Mutations at the interface of a nanobody with Halomonas signal peptidase I

The surface of Halomonas signal peptidase I covered by the binder was a patchwork of loops, helices and strands, with aliphatic and aromatic side chains lying among polar and acidic ones. The binder was a 116-residue nanobody that reached this surface with all three complementarity-determining regions (CDRs) and part of its framework. All structures and binding effects described here were computed rather than measured.

Target sequence (possibly a single domain): MNRVTAFLKARKAFFVKAVLALAVMTSGGSYLIDRFTFGADTARNRCLADYRTFLVDHHEHDVARDDLVAFHAQGIEPIFENGTLIAKYVRGVPGDVVEITQDHDVVINGKVIESGLSYAYGVNLDPQDLIGRMVIPEGEFWVMGDTDHSFDSRYWGTITHEQISGKAHGLF

Starting binder: QVQLQESGGGLVQAGGSLRLSCVASGRTFIVSRMVWFRQAPGKERKFVAAITVTGTTYAESVKGRFTISRDNAKNTVHLQMNSLKPEDTAVYYCHSKLPLKEEDYWGKGTQVTVSS

Backbone model:
């Protein structure tokens, strides 16, 4: 290395590294923003017992029993504004038999998953209108929170796979 | 227990618009799956549009021309029909079903006639 060019070459290497680091950080930042959404349950009465916050991965769509999934509310104003991001657990998958009994138990494949229809009284629904059974169709899922205050499939039935924005991961 | 009453049908020129309404009475409406069907003379009843908590769906023959919506405060579902064609002529029926119930509920229907 020559005297003056040694200084310039050292500076060149630094600038090349700086440009590459910025490109990586910018590309990585854009990818993360597009893939992930942060959500929070700010309601006074929680839908999920263990979490108020969750991270949605919009690239994860392979849904299994007991996964936490996110979807956007539609047509349930004033309970949720349209477009509100909701997270619920998958408790029923295609082929499962779901029943709500006269005792207000939610039964899936013969196993009691939850008891109670407490939200019915809050929205002036007759619990007798919620009692019955179904076989979950292909491409549909029965979703529930794990608190008494969850407005979920007990009241409005299944969601479609197409509605699922991604899997969610509880944070805190 | 549930009664459905359609309104808003009538005679309209091709290219015109109509707005159908279906009022549900007898219980809280917000959790019901609400569907519009239509039946042309001598034909089977066909799906037109549906609205649920999970969103809206449309038959291919009406996409982009018809819009389903609901007003939960008034227990009413609407079908806005634009760019009407003579082939849209039918009796339009409102249908309601609760998620776990086998029973379904039908309105009496409203006639829509589109003249050329």
């Amino acid at each position: 290395m020559n005297r003056v060019t040694a200084f310039l070459k050292a500076r060149k290497a630094f600038f090349v590294k700086a440009v590459l680091a910025l490109a990586v950080m910018t590309s990585g930042g854009s990818y993360l923003i597009d893939r992930f959404t942060f959500g929070a349950d700010t309601a006074r009465n929680r839908c999920l017992a263990d979490y108020r916050t969750f991270l949605v991965d919009h690239h994860e769509h392979d849904v299994a029993r007991d996964d936490l999934v996110a979807f956007h509310a539609q047509g349930i104003e004033p309970i949720f504004e349209n477009g509100t991001l909701i997270a619920k657990y998958v408790r029923g998958v295609p082929g499962d038999v779901v029943e709500i009994t006269q005792d207000h138990d939610v039964v899936i494949n013969g196993k009691v998953i939850e008891s109670g229809l407490s939200y019915a009284y809050g929205v002036n629904l007759d619990p007798q209108d919620l009692i019955g059974r179904m076989v979950i169709p292909e491409g549909e899922f029965w979703v529930m929170g794990d608190t008494d205050h969850s407005f979920d499939s007990r009241y409005w039935g299944t969601i479609t796979h197409e509605q699922i924005s991604g899997k969610a991961h509880g944070l805190f | 227990q549930v009664q459905l009453q359609e309104s808003g049908g009538g005679l309209v020129q091709a290219g015109g618009s109509l707005r159908l309404s279906c009022v549900a009475s007898g219980r809280t409406f917000i959790v019901s799956r609400m569907v519009w069907f239509r039946q042309a003379p001598g034909k089977e009843r066909k799906f037109v549009a549906a609205i649920t908590v999970t969103g809206t769906t449309y038959a291919e023959s009406v996409k982009g021309r018809f819009t389903i919506s609901r007003d939960n405060a008034k227990n009413t579902v609407h079908l806005q029909m634009n760019s009407l064609k003579p082939e849209d002529t039918a009796v339009y029926y409102c249908h309601s079903k609760l998620p776990l119930k086998e029973e379904d509920y039908w309105g009496k229907g409203t006639q829509v006639t589109v003249s050329s």

Numbering is sequential along each chain and follows no antibody scheme. In the starting model, CDR1 residues I30 and V31 covered a hydrophobic patch that included target I76, I79, F151, Y155 and W156. In CDR2, V53 joined that patch and T54 hydrogen-bonded to target Q163. CDR3 placed L98 and K101 against target D129, P99 against target W156, and L100 among the target's strands. Each design was made from, and compared with, the best one so far, called the incumbent.

In terms of predicted binding, T28V in CDR1 left the binder on par with the incumbent. The threonine had only grazed target V123, N124 and L125, whereas valine rested against target L125 and D129. The closer nonpolar contact brought no evident benefit and was not kept.

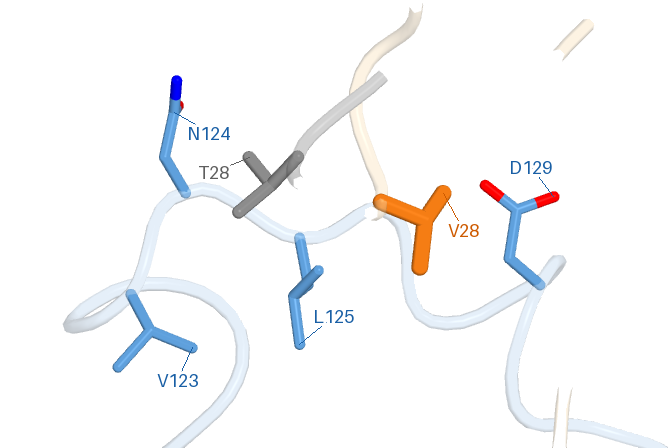
T28V near target V123, N124, L125 and D129, with the old side chain in gray, the new one in orange and target residues in blue. The close-ups each come from a single predicted structure, whose polar contacts are dashed; the discussion ignores those that don't recur across predictions.

Introducing T54L+L100W sharply decreased predicted affinity, and the pair was discarded. The variant could not be placed reliably on the target. Binder T54 had contacted target I159 and Q163, while L100 had nestled among target I100, G132, R133, M134 and W142. Tryptophan may have been too bulky for that site, but position 54 also lost its hydroxyl, and the effects could not be separated.

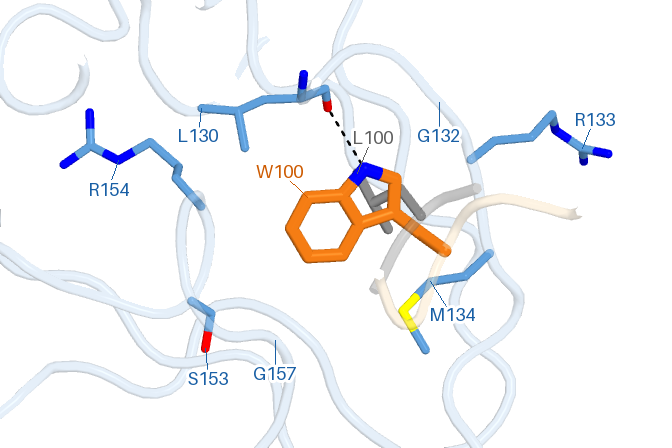
L100W with target residues including L130, G132, R133 and M134.

The complex bearing T28M+L98H was predicted to be about as tight as the incumbent's. M28 reached target D129 and L130, and H98 exchanged leucine's packing against target D129 for a hydrogen bond to its backbone. Binder L100 and K101 lost hydrogen bonds to the target backbone at R133 and Q128, perhaps offsetting these gains. Neither mutation was retained.

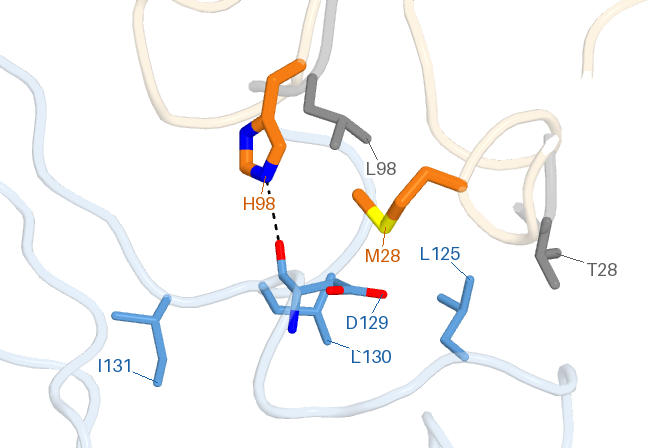
T28M+L98H near target L125, D129, L130 and I131, with the old binder superposed on the new pose.

When CDR2 was modified through T54M, computed affinity held steady, and the incumbent stood. Methionine gave up the side-chain hydrogen bond to target Q163, preserved the backbone one, and extended to target F71 and W156. Added hydrophobic contact seemed to balance the lost polar one.

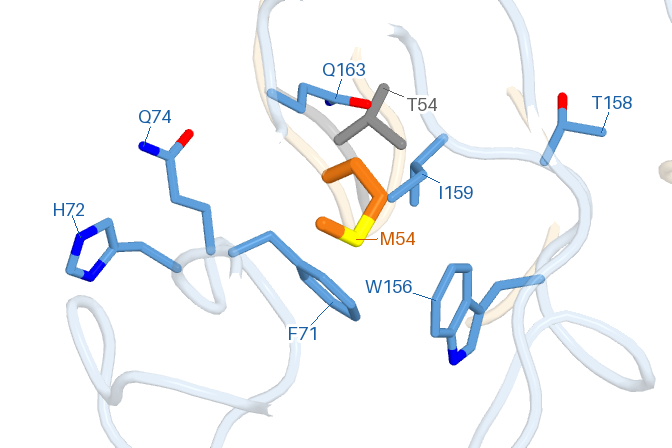
T54M with target residues including F71, W156, I159 and Q163.

The predicted effect of I30M+T54Q on affinity was beneficial. M30 maintained contact with target I76 and I79 and took over target F151 from binder V31. Q54 traded threonine's hydrogen bonds with target Q163 for bonds to target E140 and T158, including the latter's backbone, as suits a longer side chain able to both donate and accept. Binder T28 also gained a hydrogen bond to target D129. Neither mutation could be credited alone, and both entered the new incumbent.

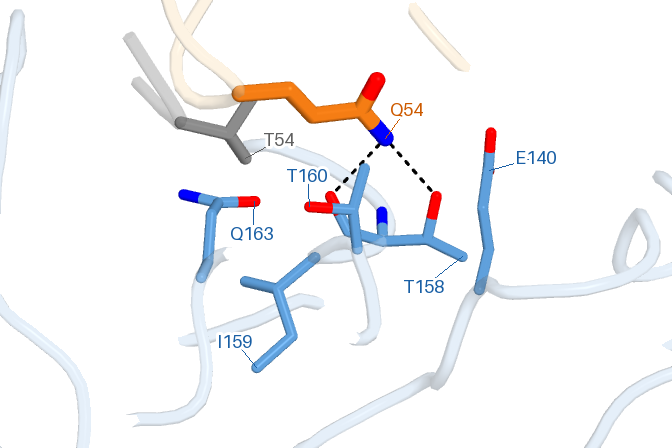
T54Q among target E140, T158, I159, T160 and Q163.

For binding the target, L98N in CDR3 was predicted to make the binder far inferior to the incumbent. Leucine had lain against target D129, and its replacement left no dependable model of the complex. The compact, polar asparagine may have offered too little packing surface or altered the loop's shape. Leucine was retained.

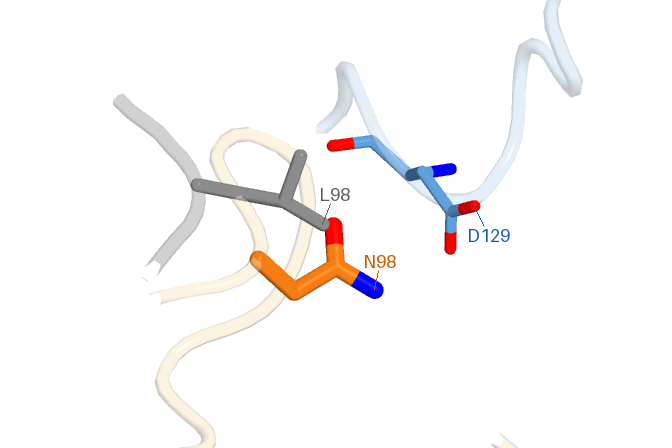
L98N beside target D129, with the variant superposed on the earlier design's pose.

Introducing R27Y+V31F into CDR1 decreased modelled affinity. R27 had leaned on target L125 and D126, whereas tyrosine only brushed target D129. F31 spread beyond valine's partners, target Y155 and W156, onto target I76, I79, V123, L125 and F151, but binder M30 lost both isoleucines and T28 lost its hydrogen bond. The ring may have displaced its neighbor, although R27Y could also have contributed. Both were dropped.

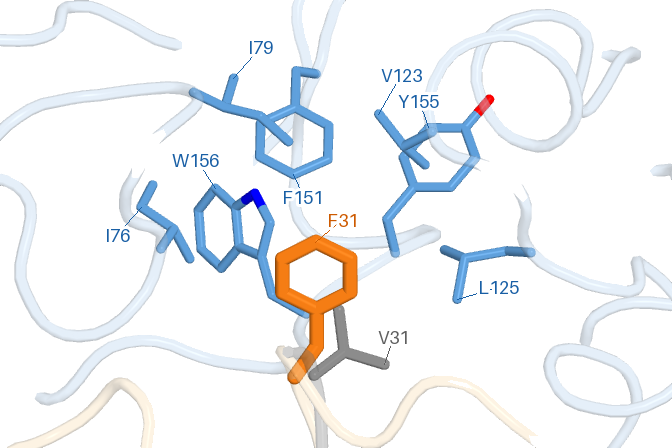
V31F among target I76, I79, V123, L125, F151, Y155 and W156.

With R27K+P99K, the complex was expected to be much looser than the incumbent's, and the pair was set aside. No trustworthy binding orientation emerged. R27K conserved the charge, whereas P99K put a flexible cation where a rigid ring had met target W156 and G157. The proline's loss was thus the likelier cause, though it was not tested alone.

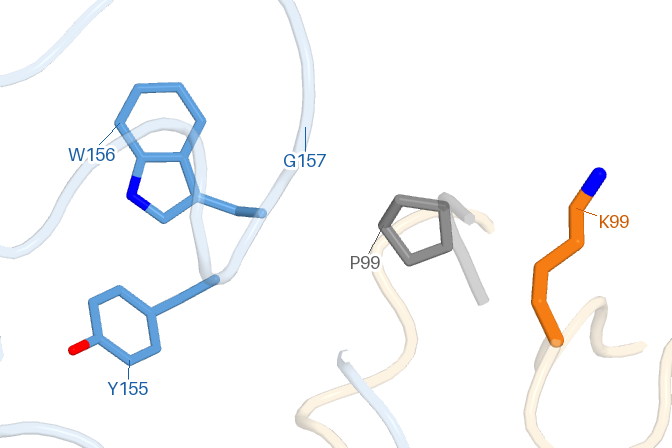
P99K near target Y155, W156 and G157, with the variant superposed on the earlier design's pose.

Modified through V53I, the binder held steady in predicted affinity. Isoleucine preserved valine's contacts with target W156 and Q163 and reached target I76, while binder positions 53 and 54 gained backbone hydrogen bonds with target Q74. The extra methylene group was accommodated without a clear advantage, so the incumbent remained.

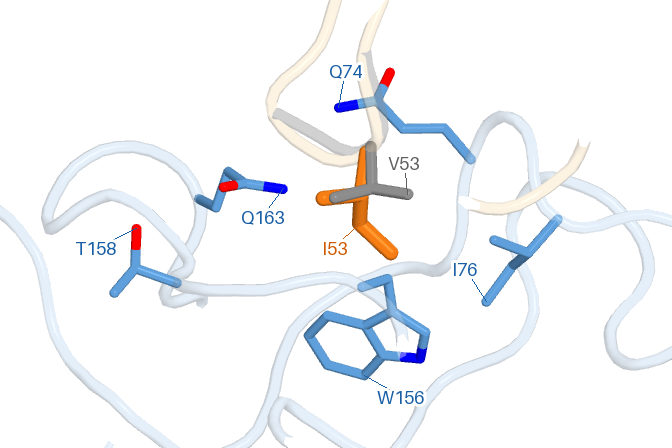
V53I among target Q74, I76, W156, T158 and Q163.

From T28P+L98F, no appreciable effect on affinity was expected. Proline lost threonine's hydrogen bond to target D129 and settled against target N124, while F98 lay against target D129 as leucine had. Binder R27 gained a salt bridge to that aspartate, but K101 lost its hydrogen bonds to the target backbone. The exchanges apparently cancelled, and neither mutation was kept.

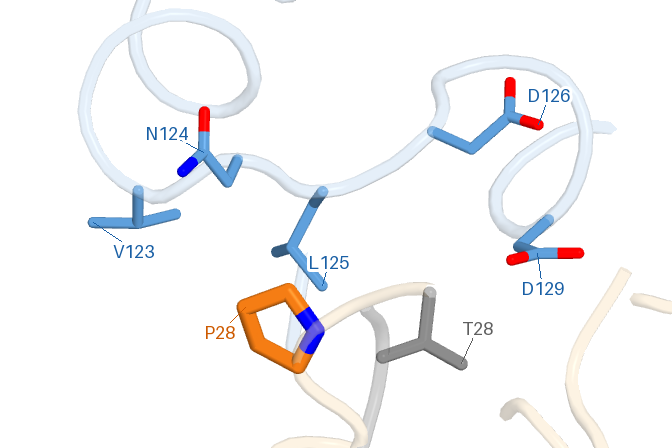
T28P near target V123, N124, L125, D126 and D129.

In modelled binding, E103D left the binder level with the incumbent and was not adopted. Neither acidic side chain at this CDR3 position made persistent contact with the target, which probably explained why shortening it mattered little.

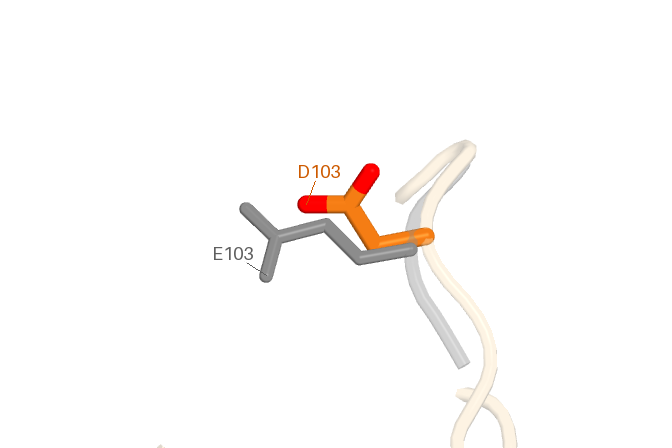
E103D, with no target residue near enough to be drawn.

Introducing R27G left predicted affinity essentially unchanged. Arginine's contacts with target L125 and D126 disappeared, while binder T28 gained a backbone hydrogen bond to target D129 and V31 regained target F151. The arginine appeared dispensable, but its removal was not carried forward.

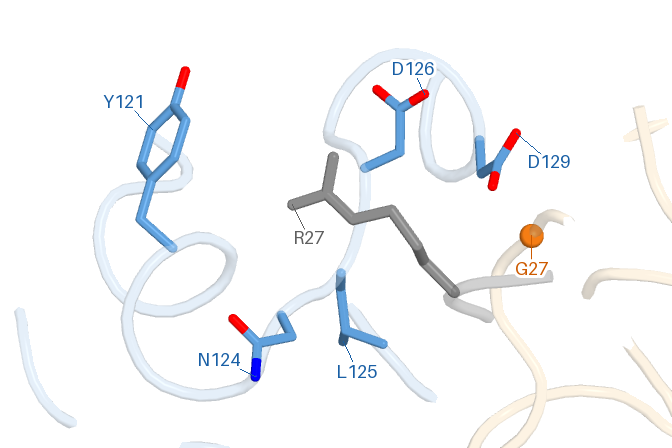
R27G near target Y121, N124, L125, D126 and D129.

The complex formed with Q54T+L100Y was predicted to be far looser than the incumbent's. Its geometry was too uncertain for contacts to be assigned. Q54T removed the amide that had bonded to target E140 and T158, and L100Y put a large ring into leucine's site by target M134 and W142. Threonine had been compatible with a defined interface earlier, casting suspicion on tyrosine, although both mutations may have been costly. Neither was kept.

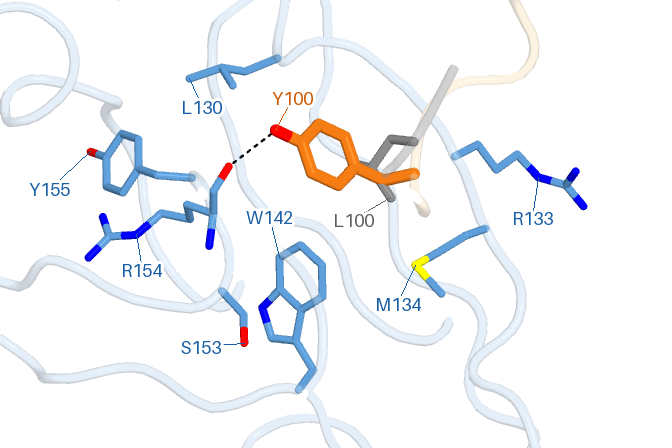
L100Y with target residues including L130, R133, M134 and W142.

When CDR2 was modified through T52D+V53I, predicted affinity rose, and this design became the incumbent. I53 again added contacts with target I76 and Q74, while binder T28 let go of target D129. Because V53I alone had been neutral in the same background, the gain appeared to require T52D, by itself or together with isoleucine. The contacts did not show why: T52 had no stable partner on the target, and D52 only skimmed target Q74.

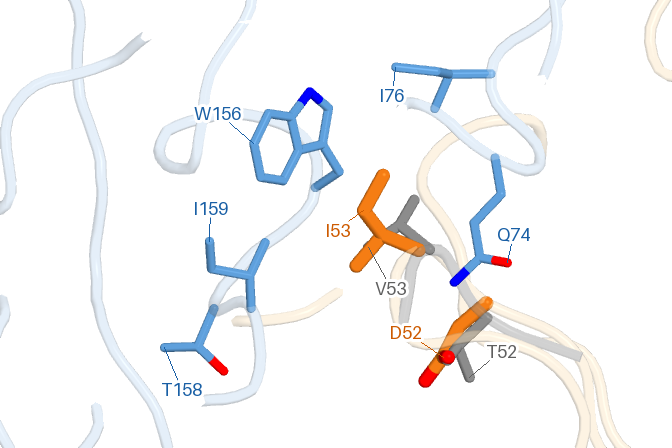
T52D+V53I near target Q74, I76, W156, T158 and I159.

The computed effect of G26Y+G55Y on affinity was strongly detrimental, and both glycines were retained. They had lain at the fringe of the interface, near target N124 and Q74 respectively, and neither tyrosine found substantial contact. Binder I53 lost its backbone hydrogen bonds to target Q74 and Q163, and V31 lost target F151. Glycine permits backbone angles unfavorable to other residues, so one or both loops may have been distorted.

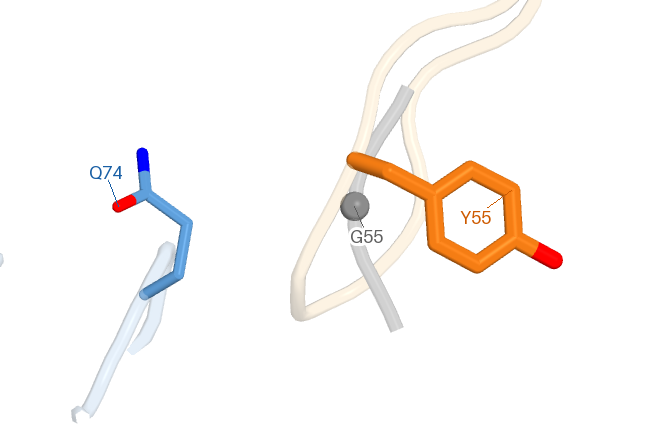
G55Y beside target Q74.

In terms of predicted binding, Q54Y+L100I made the binder far inferior to the incumbent. No reliable arrangement of the complex was obtained. Tyrosine probably could not reproduce glutamine's hydrogen bonds with target E140 and T158, and isoleucine, which branches closer to the backbone, may have fitted leucine's site poorly. Either could have been responsible, and both were discarded.

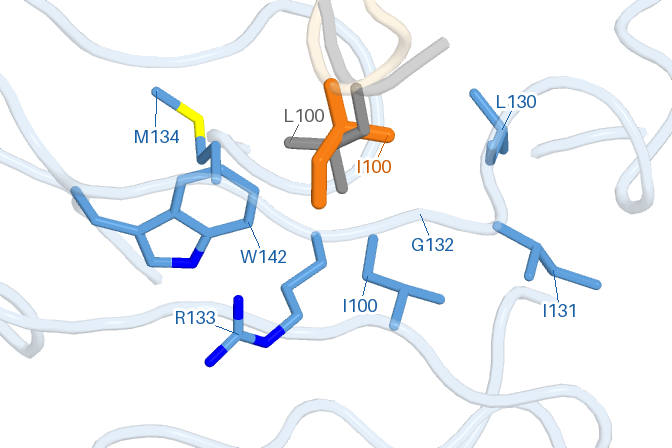
Binder L100I with target residues including I100, G132, R133, M134 and W142.

Introducing S32D into CDR1 increased predicted affinity, and the mutation joined the incumbent. Neither serine nor aspartate touched the target consistently, but binder K101 in CDR3 gained a salt bridge to target D129. The benefit was presumably indirect, perhaps arising from altered loop positioning or local electrostatics.

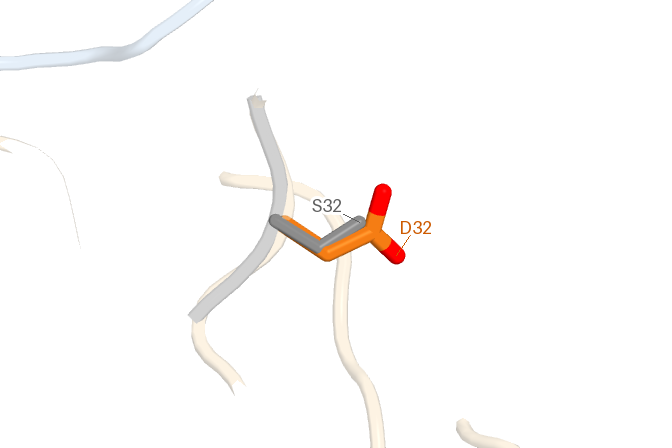
S32D, with no target residue near enough to be drawn.

The complex bearing I53V+Q54T, which restored two starting residues, was predicted to be much looser than the incumbent's. V53 kept isoleucine's contacts with target I76, W156 and Q163. T54 still lay against target T160 and Q163 but lacked the hydrogen bonds to target Q74, E140 and T158, and binder K101 exchanged its salt bridge for bonds to the target backbone. This pointed to glutamine's loss as the main cost, without isolating it. The reversions were rejected.

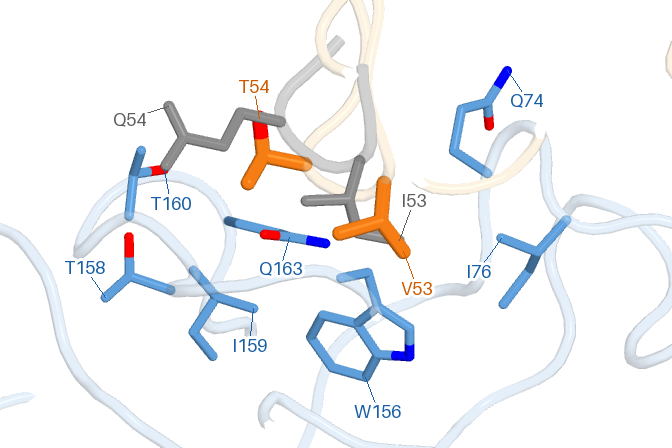
I53V+Q54T with target residues including Q74, I76, W156, T158, T160 and Q163.

The best design overall carried I30M+S32D+T52D+V53I+T54Q. Its interface was modelled with confidence, and it was predicted to bind far better than the starting nanobody.

Final binder: QVQLQESGGGLVQAGGSLRLSCVASGRTFMVDRMVWFRQAPGKERKFVAAIDIQGTTYAESVKGRFTISRDNAKNTVHLQMNSLKPEDTAVYYCHSKLPLKEEDYWGKGTQVTVSS

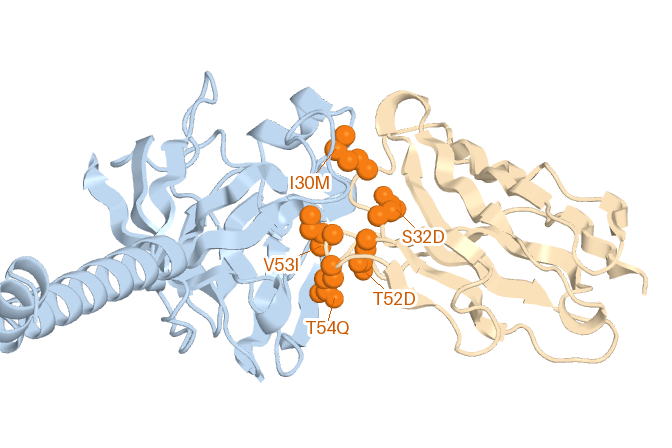
The whole final complex, with the target in pale blue, the binder in pale orange and side chains differing from the start as orange spheres.

Taken together, the predictions favored medium-sized nonpolar side chains, binder M30, V31 and I53, over the patch around target I76, I79, F151 and W156. At binder position 54 they favored glutamine, long and polar enough to hydrogen-bond with target E140 and T158. In CDR3 they favored leucine or a comparable packing surface at 98, proline at 99, leucine at 100 against target M134 and W142, and K101 paired with target D129. Aspartates at binder positions 32 and 52 appeared to help with little direct contact. Framework N72, never varied, bonded to the target backbone at G75 and E77, while binder positions 27, 28 and 103 tolerated some change. The predictions argued against L98N and, on the evidence of paired mutations only, against replacing P99 or L100, returning Q54 to threonine, crowding position 31 with a ring, or exchanging the glycines at 26 and 55 for tyrosine.